The target is thioredoxin from Betaproteobacteria.

Target sequence: MTNRIIACLCAAWCDTCSAYRAHFERVAAASPQFAFRWIDIEDEADLLGDIDVENFPTVLVADDGEVLFAGTLRPDPAHLQRVIDVVASGAALAPPENVDAWRALARRLAGIRADRD

Starting minibinder sequence: NSEEVLREAFRRNVENMREHLERRYGPGDPDIEELIEELEERAEEVDEENYEESMQELIRAYRDFRKRKRQ

In silico complex, binder last:
Amino acid sequence: MTNRIIACLCAAWCDTCSAYRAHFERVAAASPQFAFRWIDIEDEADLLGDIDVENFPTVLVADDGEVLFAGTLRPDPAHLQRVIDVVASGAALAPPENVDAWRALARRLAGIRADRD
Amino acid sequence: NSEEVLREAFRRNVENMREHLERRYGPGDPDIEELIEELEERAEEVDEENYEESMQELIRAYRDFRKRKRQ
């Protein structure tokens, strides 16, 4: 069992996001070891809390509430695949700014209830 | 021509964004109207050379707007 999650944060109004979603889904089909989540930042504002999404697409990779990567990616599948490969190898990636906000999101996605903390 | 196609694509994104913002914050919001006016002016300058930069500016303006509204 794995609690590895890859979440893409995007907005439905933006064509960059609409185009990227197909790429994201193709990578998801090739990477069954992760649970892939597509998150609309307007529809899921409560879920995101204090996260500041500066550009699209923005991706979080997490393992059981631990942040392995968070940042803006180029809107192409090769960049996402590279991040997946690095995480799968066990190599460290630079932590994001405001890692606490990203960790809170990672914990919420993993089902770790925020109101018990 | 290709510039016109890109300009129309940019305008569509601005209209899509306006629609979503009005759903969230209400139609007729003067801050939304101001933002849209600025972006529609930007749209007149969109071309093949600057399209990607223009889209990045659009997304950044949206992010800045959301930050101001959450205060």
């Amino acid at each position: 069992m794995t609690n590895r999650i890859i979440a893409c944060l995007c907005a439905a109004w933006c064509d960059t996001c609409s185009a990227y979603r197909a790429h994201f889904e193709r990578v998801a089909a090739a990477s069954p070891q992760f649970a892939f989540r597509w998150i609309d930042i307007e529809d899921e504002a409560d879920l995101l809390g204090d996260i500041d999404v500066e550009n699209f697409p923005t991706v979080l990779v997490a393992d059981d509430g631990e942040v392995l990567f968070a940042g803006t990616l180029r809107p192409d599948p090769a960049h996402l695949q590279r991040v997946i490969d690095v995480v799968a190898s066990g190599a460290a990636l630079a932590p994001p700014e405001n890692v606490d906000a990203w960790r809170a999101l990672a914990r919420r996605l993993a089902g770790i209830r925020a109101d018990r903390d | 021509n290709s510039e016109e196609v890109l300009r129309e694509a940019f305008r569509r994104n601005v209209e899509n964004m306006r629609e979503h913002l009005e759903r969230r914050y209400g139609p007729g919001d003067p801050d939304i109207e101001e933002l849209i006016e600025e972006l529609e002016e930007r749209a007149e300058e969109v071309d093949e050379e600057n399209y990607e930069e223009s889209m990045q500016e659009l997304i950044r303006a949206y992010r800045d707007f959301r930050k101001r509204k959450r205060q």

All structures and binding changes reported here come from a prediction of each variant's interface, not from measurement.

The first mutant combines A9D and I59V and is predicted to impair binding relative to the starting design, which serves as the reference until a mutant surpasses it. Binder A9, in helix 1, has no consistent contact with the target, whereas I59, in helix 3, rests against target C14, N55 and F56. The mutant cannot be placed reliably on the target. A shorter valine may fill that patch less well, but aspartate could also destabilize helix 1.

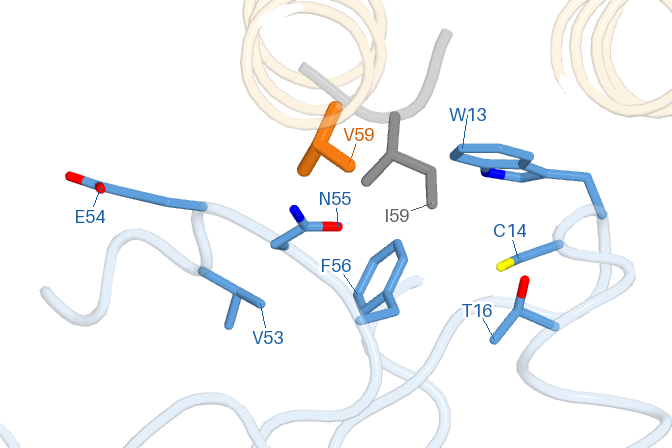
I59V near target C14, N55 and F56, with the old side chain in gray, the new one in orange and target residues in blue. The close-ups each come from a single predicted structure, whose polar contacts are dashed; only those that persist from model to model count as bonds in the text.

With Q56E and R63Q, the modelled interface improves. Binder R63 forms salt bridges with target D52 and E54; glutamine gives these up, lies against target I41 and D52, and hydrogen-bonds to the backbone of V53. Binder E56 makes fuller contact with target N55 than Q56 does, despite the like charge of target E54 nearby. The backbone bond may seat helix 3 more precisely than flexible salt bridges can, although neither mutation is tested alone. Both enter the reference.

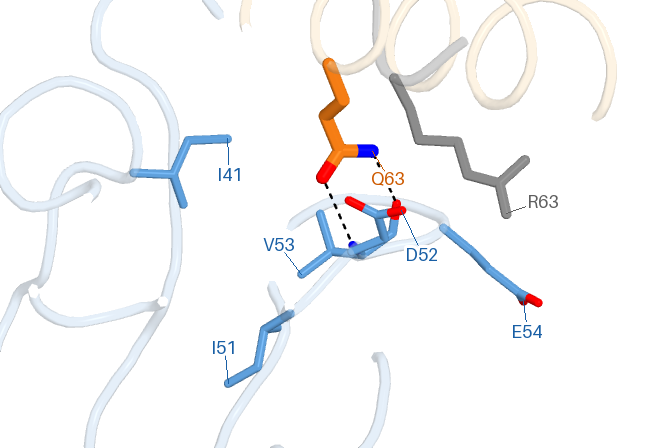
R63Q with target I41, D52, V53 and E54.

The pair M17Y and E56M is predicted to weaken binding greatly. In the reference, binder M17 touches target W13 and binder E56 touches target N55. No dependable arrangement emerges for the mutant, so crowding of the tryptophan by a rigid tyrosine ring is only one possible cause.

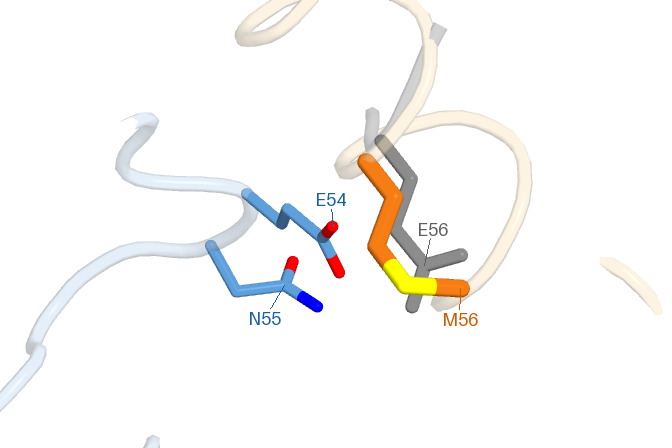
E56M beside target E54 and N55.

L58F alone is computed to be highly unfavorable. Binder L58 also lies against target W13, and with phenylalanine in its place the binding mode becomes uncertain. The space beside the indole probably cannot accommodate a broad, inflexible ring from this position.

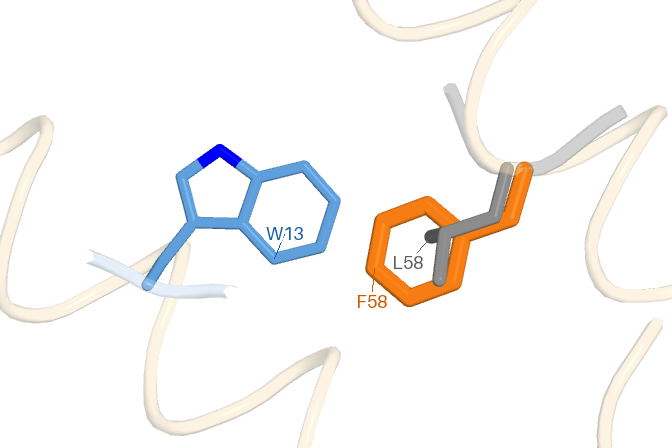
L58F next to target W13.

When H20R and I59H are introduced together, computed binding goes down sharply. Binder H20 contacts target W13 and hydrogen-bonds to E42, while binder I59 covers target N55 and F56. The mutant complex is too uncertain to reveal new contacts. Either the loss of a compact ring beside the tryptophan or the arrival of a polar one beside the phenylalanine could be responsible.

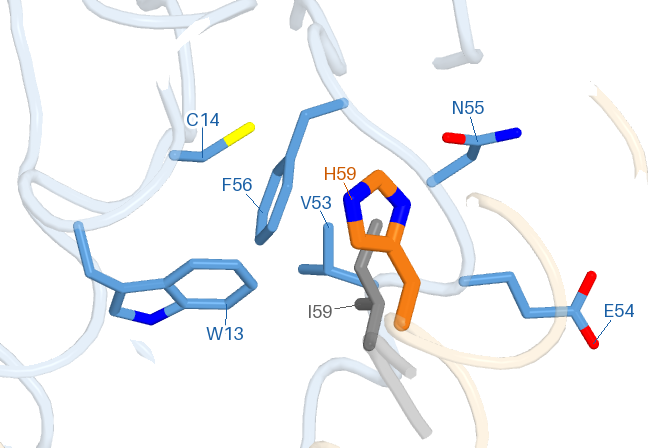
I59H among target W13, E54, N55 and F56.

The mutation R12V is predicted to impair binding severely. Binder R12 forms a salt bridge with target D15, which valine scarcely reaches, and binder Q63 also loses its contact with target D52. The missing charge pair is one candidate explanation. Another is that valine, being branched at the β-carbon, sits poorly in a helix.

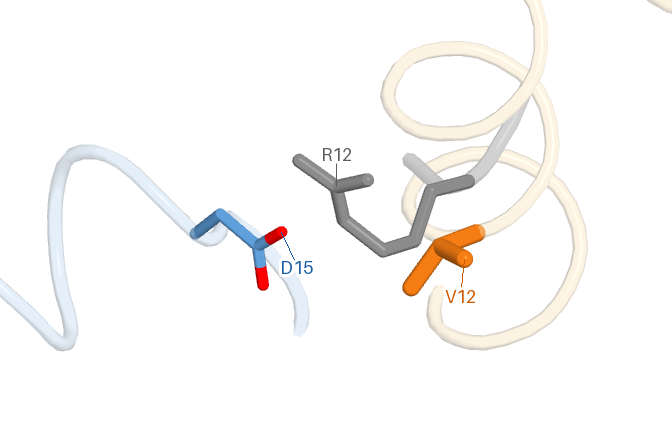
R12V opposite target D15.

Combining N16H with E56K leaves computed binding essentially unchanged. Binder H16 retains the asparagine's contact with target W13 and its hydrogen bond to D15, but not its bond to the W13 backbone. Binder K56 replaces a like-charge pairing with a salt bridge to target E54, while binder H20 loses its hydrogen bond to target E42. These gains and losses may cancel, and the reference is retained.

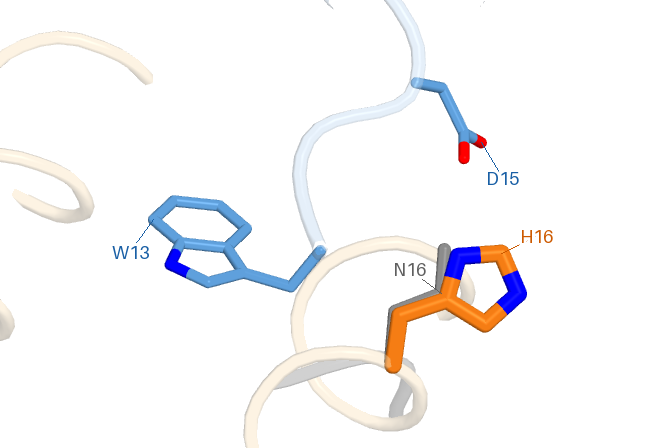
N16H with target W13 and D15.

L58M is predicted to strengthen binding. Like leucine, methionine lies against target W13. Elsewhere, binder Y25 gains a hydrogen bond to target E42, and binder H20 no longer rests against that glutamate. Set beside L58F, the result suggests that shape matters here: a flexible, unbranched chain may adapt to the indole where a ring cannot. M58 is carried forward.

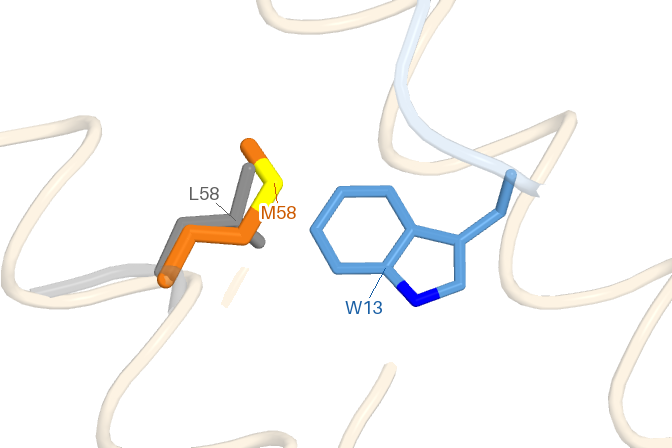
L58M alongside target W13.

The modelled interface neither improves nor deteriorates appreciably with Y62F. Phenylalanine preserves the binder tyrosine's contacts with target W13, I41 and E42 and loses only the hydrogen bond to E42. The hydroxyl therefore appears dispensable, though the reference keeps Y62.

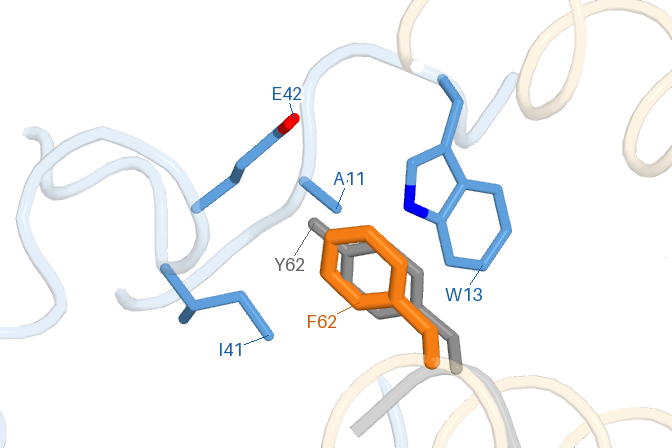
Y62F amid target A11, W13, I41 and E42.

The double mutation R24L and R66D is computed to be unfavorable. Binder R24 forms salt bridges with target E42 and D43, whereas leucine only grazes E42. Binder R66 contacts target E42 and hydrogen-bonds to the I41 backbone; aspartate instead brings a negative charge close to E42, which also loses its bond to binder Y25. Charge complementarity with this acidic patch probably suffers, but the cost cannot be divided between the two mutations.

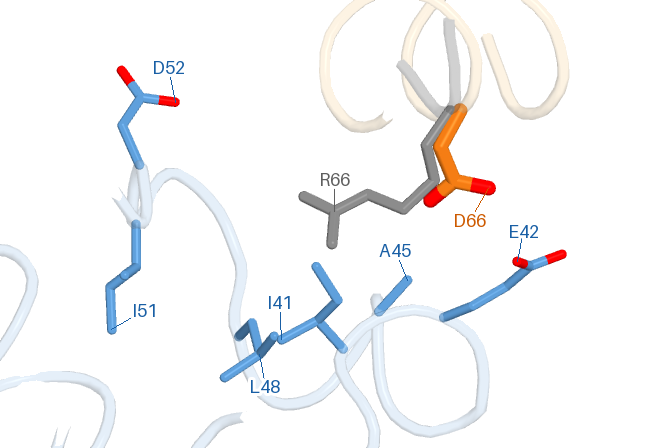
R66D near target I41, E42 and D52.

With R66L, computed binding goes up substantially. Leucine gives up the hydrogen bond to the backbone of target I41 but stays against E42. Binder H20, I59 and Y62 gain contacts with target E42, E54 and A11, respectively, while binder N13 ceases to rest against target D15 and binder Y25 loses its bond to E42. A compact, helix-favoring side chain may let its neighbors settle more closely onto the target. This mutant becomes the reference.

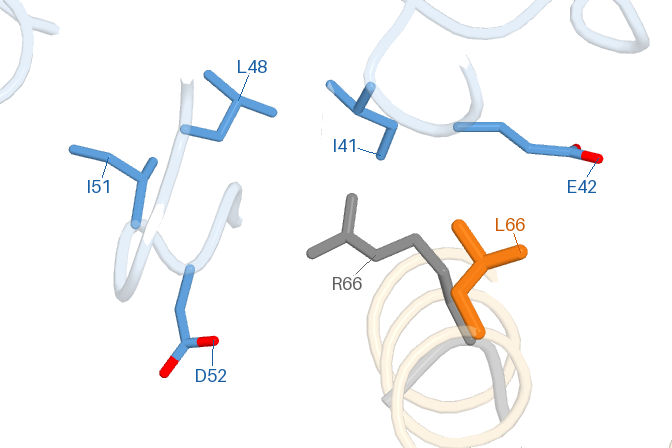
R66L near target I41, E42 and D52.

Together, E56N and Q63I are predicted to weaken binding. Binder N56 hydrogen-bonds to target N55. Binder I63 keeps the glutamine's contacts with target I41 and V53, but its side chain cannot bond to the V53 backbone, and the salt bridge to target D52 passes from binder K67 to R60. The lost backbone bond is a plausible cause, though it is not isolated here.

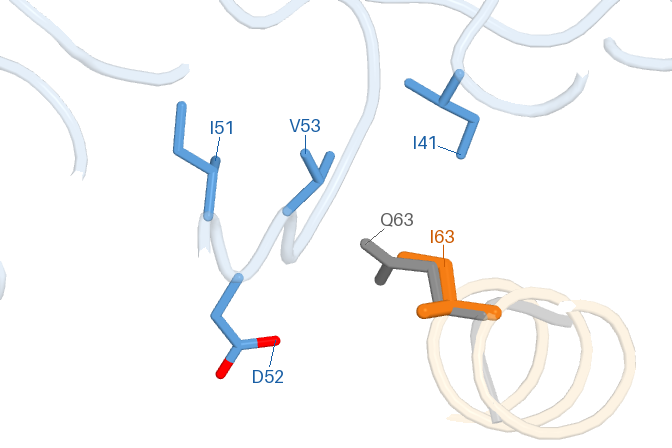
Q63I with target I41, D52 and V53.

The modelled interface deteriorates in the mutant carrying N13E and N16A. Binder E13 keeps the asparagine's interactions, adds contacts with target C14 and D15, and bonds to the T16 backbone, but its charge lies close to that of D15. Binder A16 hardly reaches target W13 and lacks the hydrogen bonds that N16 makes to D15 and the W13 backbone. Repulsion, the missing bonds or both may outweigh the added contacts.

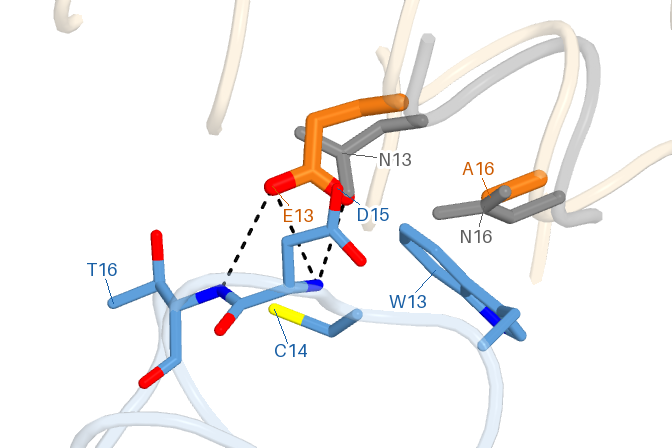
N13E and N16A along target W13, C14, D15 and T16.

E52I is computed to be about neutral and is not adopted. Whether glutamate or isoleucine, binder residue 52 only brushes target N55. Binder E56 gains a contact with target E54, but the mutated position seems too peripheral to matter.

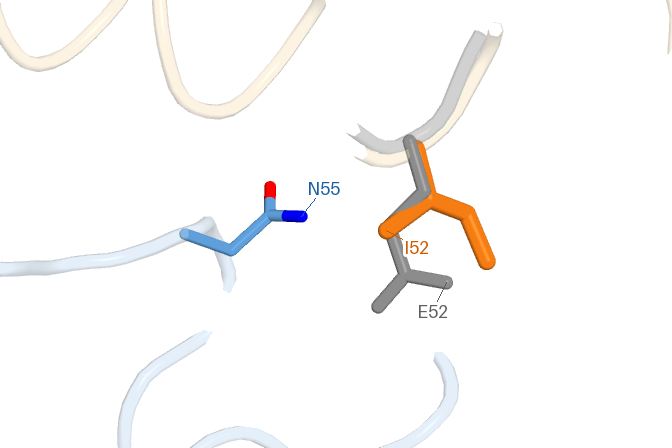
E52I and target N55.

Q63W is predicted to impair binding. The tryptophan maintains contact with target I41 and V53, extends to A45 and L48, and hydrogen-bonds to the backbone of I51 instead of V53. Binder N13, E56 and L66 also gain interactions. A larger footprint is evidently not sufficient, and, as with isoleucine, the glutamine's particular backbone bond may be what is missed.

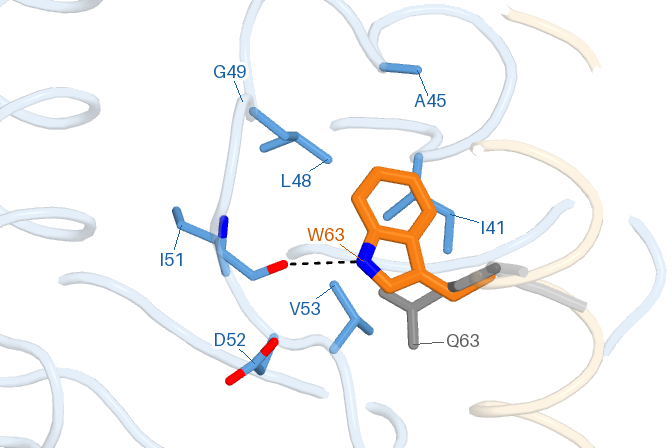
Q63W among target I41, A45, L48, I51 and V53.

Computed binding holds roughly steady with R12A, and the reference stands. Alanine loses the salt bridge to target D15 and makes only marginal contact with it, just as valine does. The large penalty for R12V is thus unlikely to come from the lost charge pair; valine's branching and lower helix propensity fit both results better.

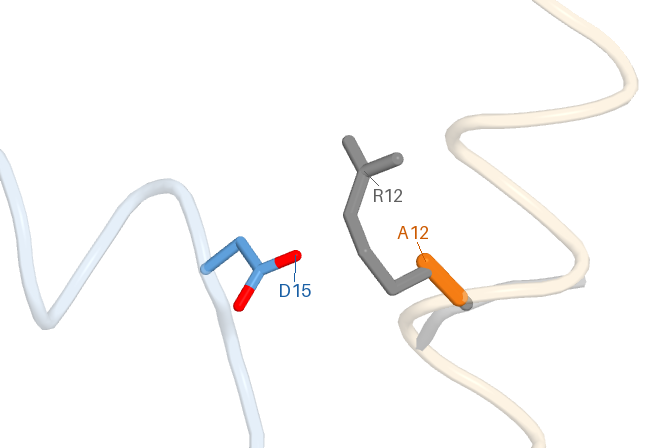
R12A opposite target D15.

For Y62S with Q63I, the modelled interface deteriorates markedly. Binder Y62 spans target A11, W13 and I41 and hydrogen-bonds to E42, whereas serine only skims W13 and I41. Binder I63 reaches target L48 but again lacks the V53 backbone bond, and salt bridges from binder R24 to target E42 and from binder K67 to target D52 disappear. The decline exceeds that of the earlier Q63I mutant, which points to the lost ring, although those mutants also differ at position 56.

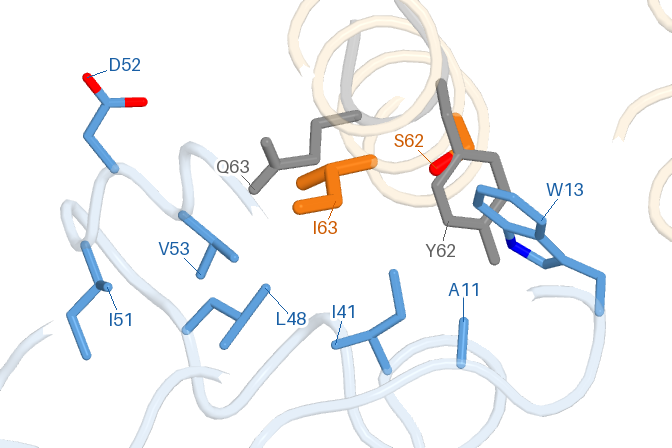
Y62S and Q63I with target A11, W13, I41, L48 and V53.

Pairing Y62L with Q63M is computed to be strongly unfavorable. Binder L62 touches target W13, I41 and E42 without the tyrosine's hydrogen bond or its contact with A11. Binder M63 retains only a contact with target V53, losing I41 and the backbone bond. Helix 1 gains some interactions around target E42 and D43, but binder H20 leaves target W13, N16 loses its bond to D15, and R24 loses its salt bridge to E42. Since Y62F is tolerated, the missing ring probably matters more than the hydroxyl, and the change at position 63 may add to the cost.

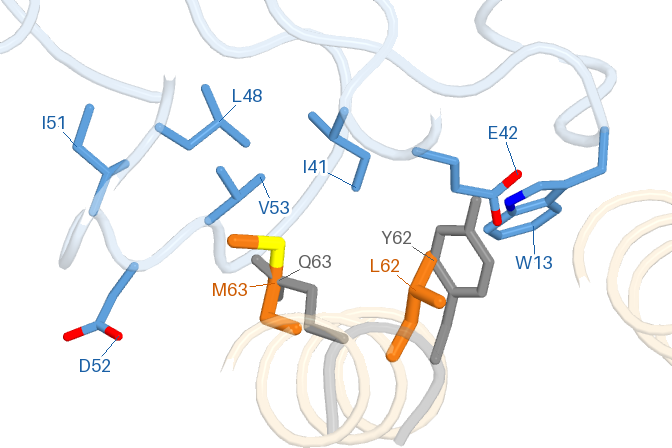
Y62L and Q63M with target W13, I41, E42 and V53.

The best design overall carries Q56E, L58M, R63Q and R66L. Its interface is modelled with confidence, and its predicted binding is much stronger than that of the starting design.

Final sequence: NSEEVLREAFRRNVENMREHLERRYGPGDPDIEELIEELEERAEEVDEENYEESMEEMIRAYQDFLKRKRQ

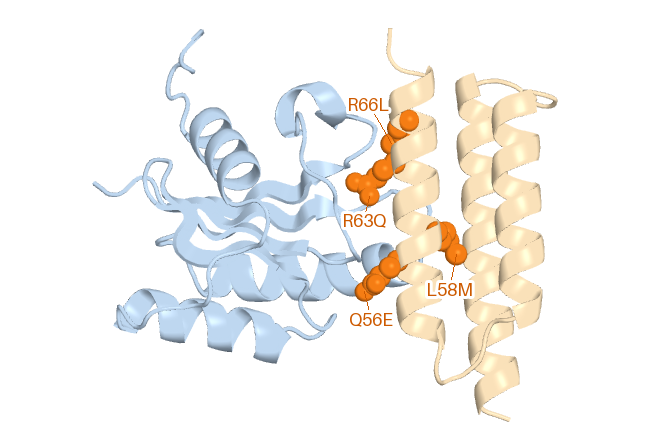
The final complex, with the target in pale blue, the binder in pale orange and side chains that differ from the start as orange spheres.

The predictions favor a binder that surrounds target W13 from two helices, using N13, N16, M17 and H20 in helix 1 and M58 and Y62 in helix 3. Binder position 58 does best with flexible methionine, and position 62 appears to need an aromatic ring, with or without a hydroxyl. Also in helix 3, the predictions favor glutamine at 63, which can touch target I41 while bonding to the V53 backbone, and leucine over arginine at 66. Evidence from double mutants, which is less direct, supports keeping hydrophobic I59 against target F56, hydrogen-bonding N16 beside target W13 and D15, and positive R24 opposite target E42 and D43. Binder position 52 and the salt bridge from position 12 seem to matter little.

The predictions disfavor phenylalanine at binder position 58, valine at 12 and tryptophan at 63. With less certainty, they also argue against other hydrophobic replacements at 63, nonaromatic residues at 62, and new acidic side chains facing target D15 or E42.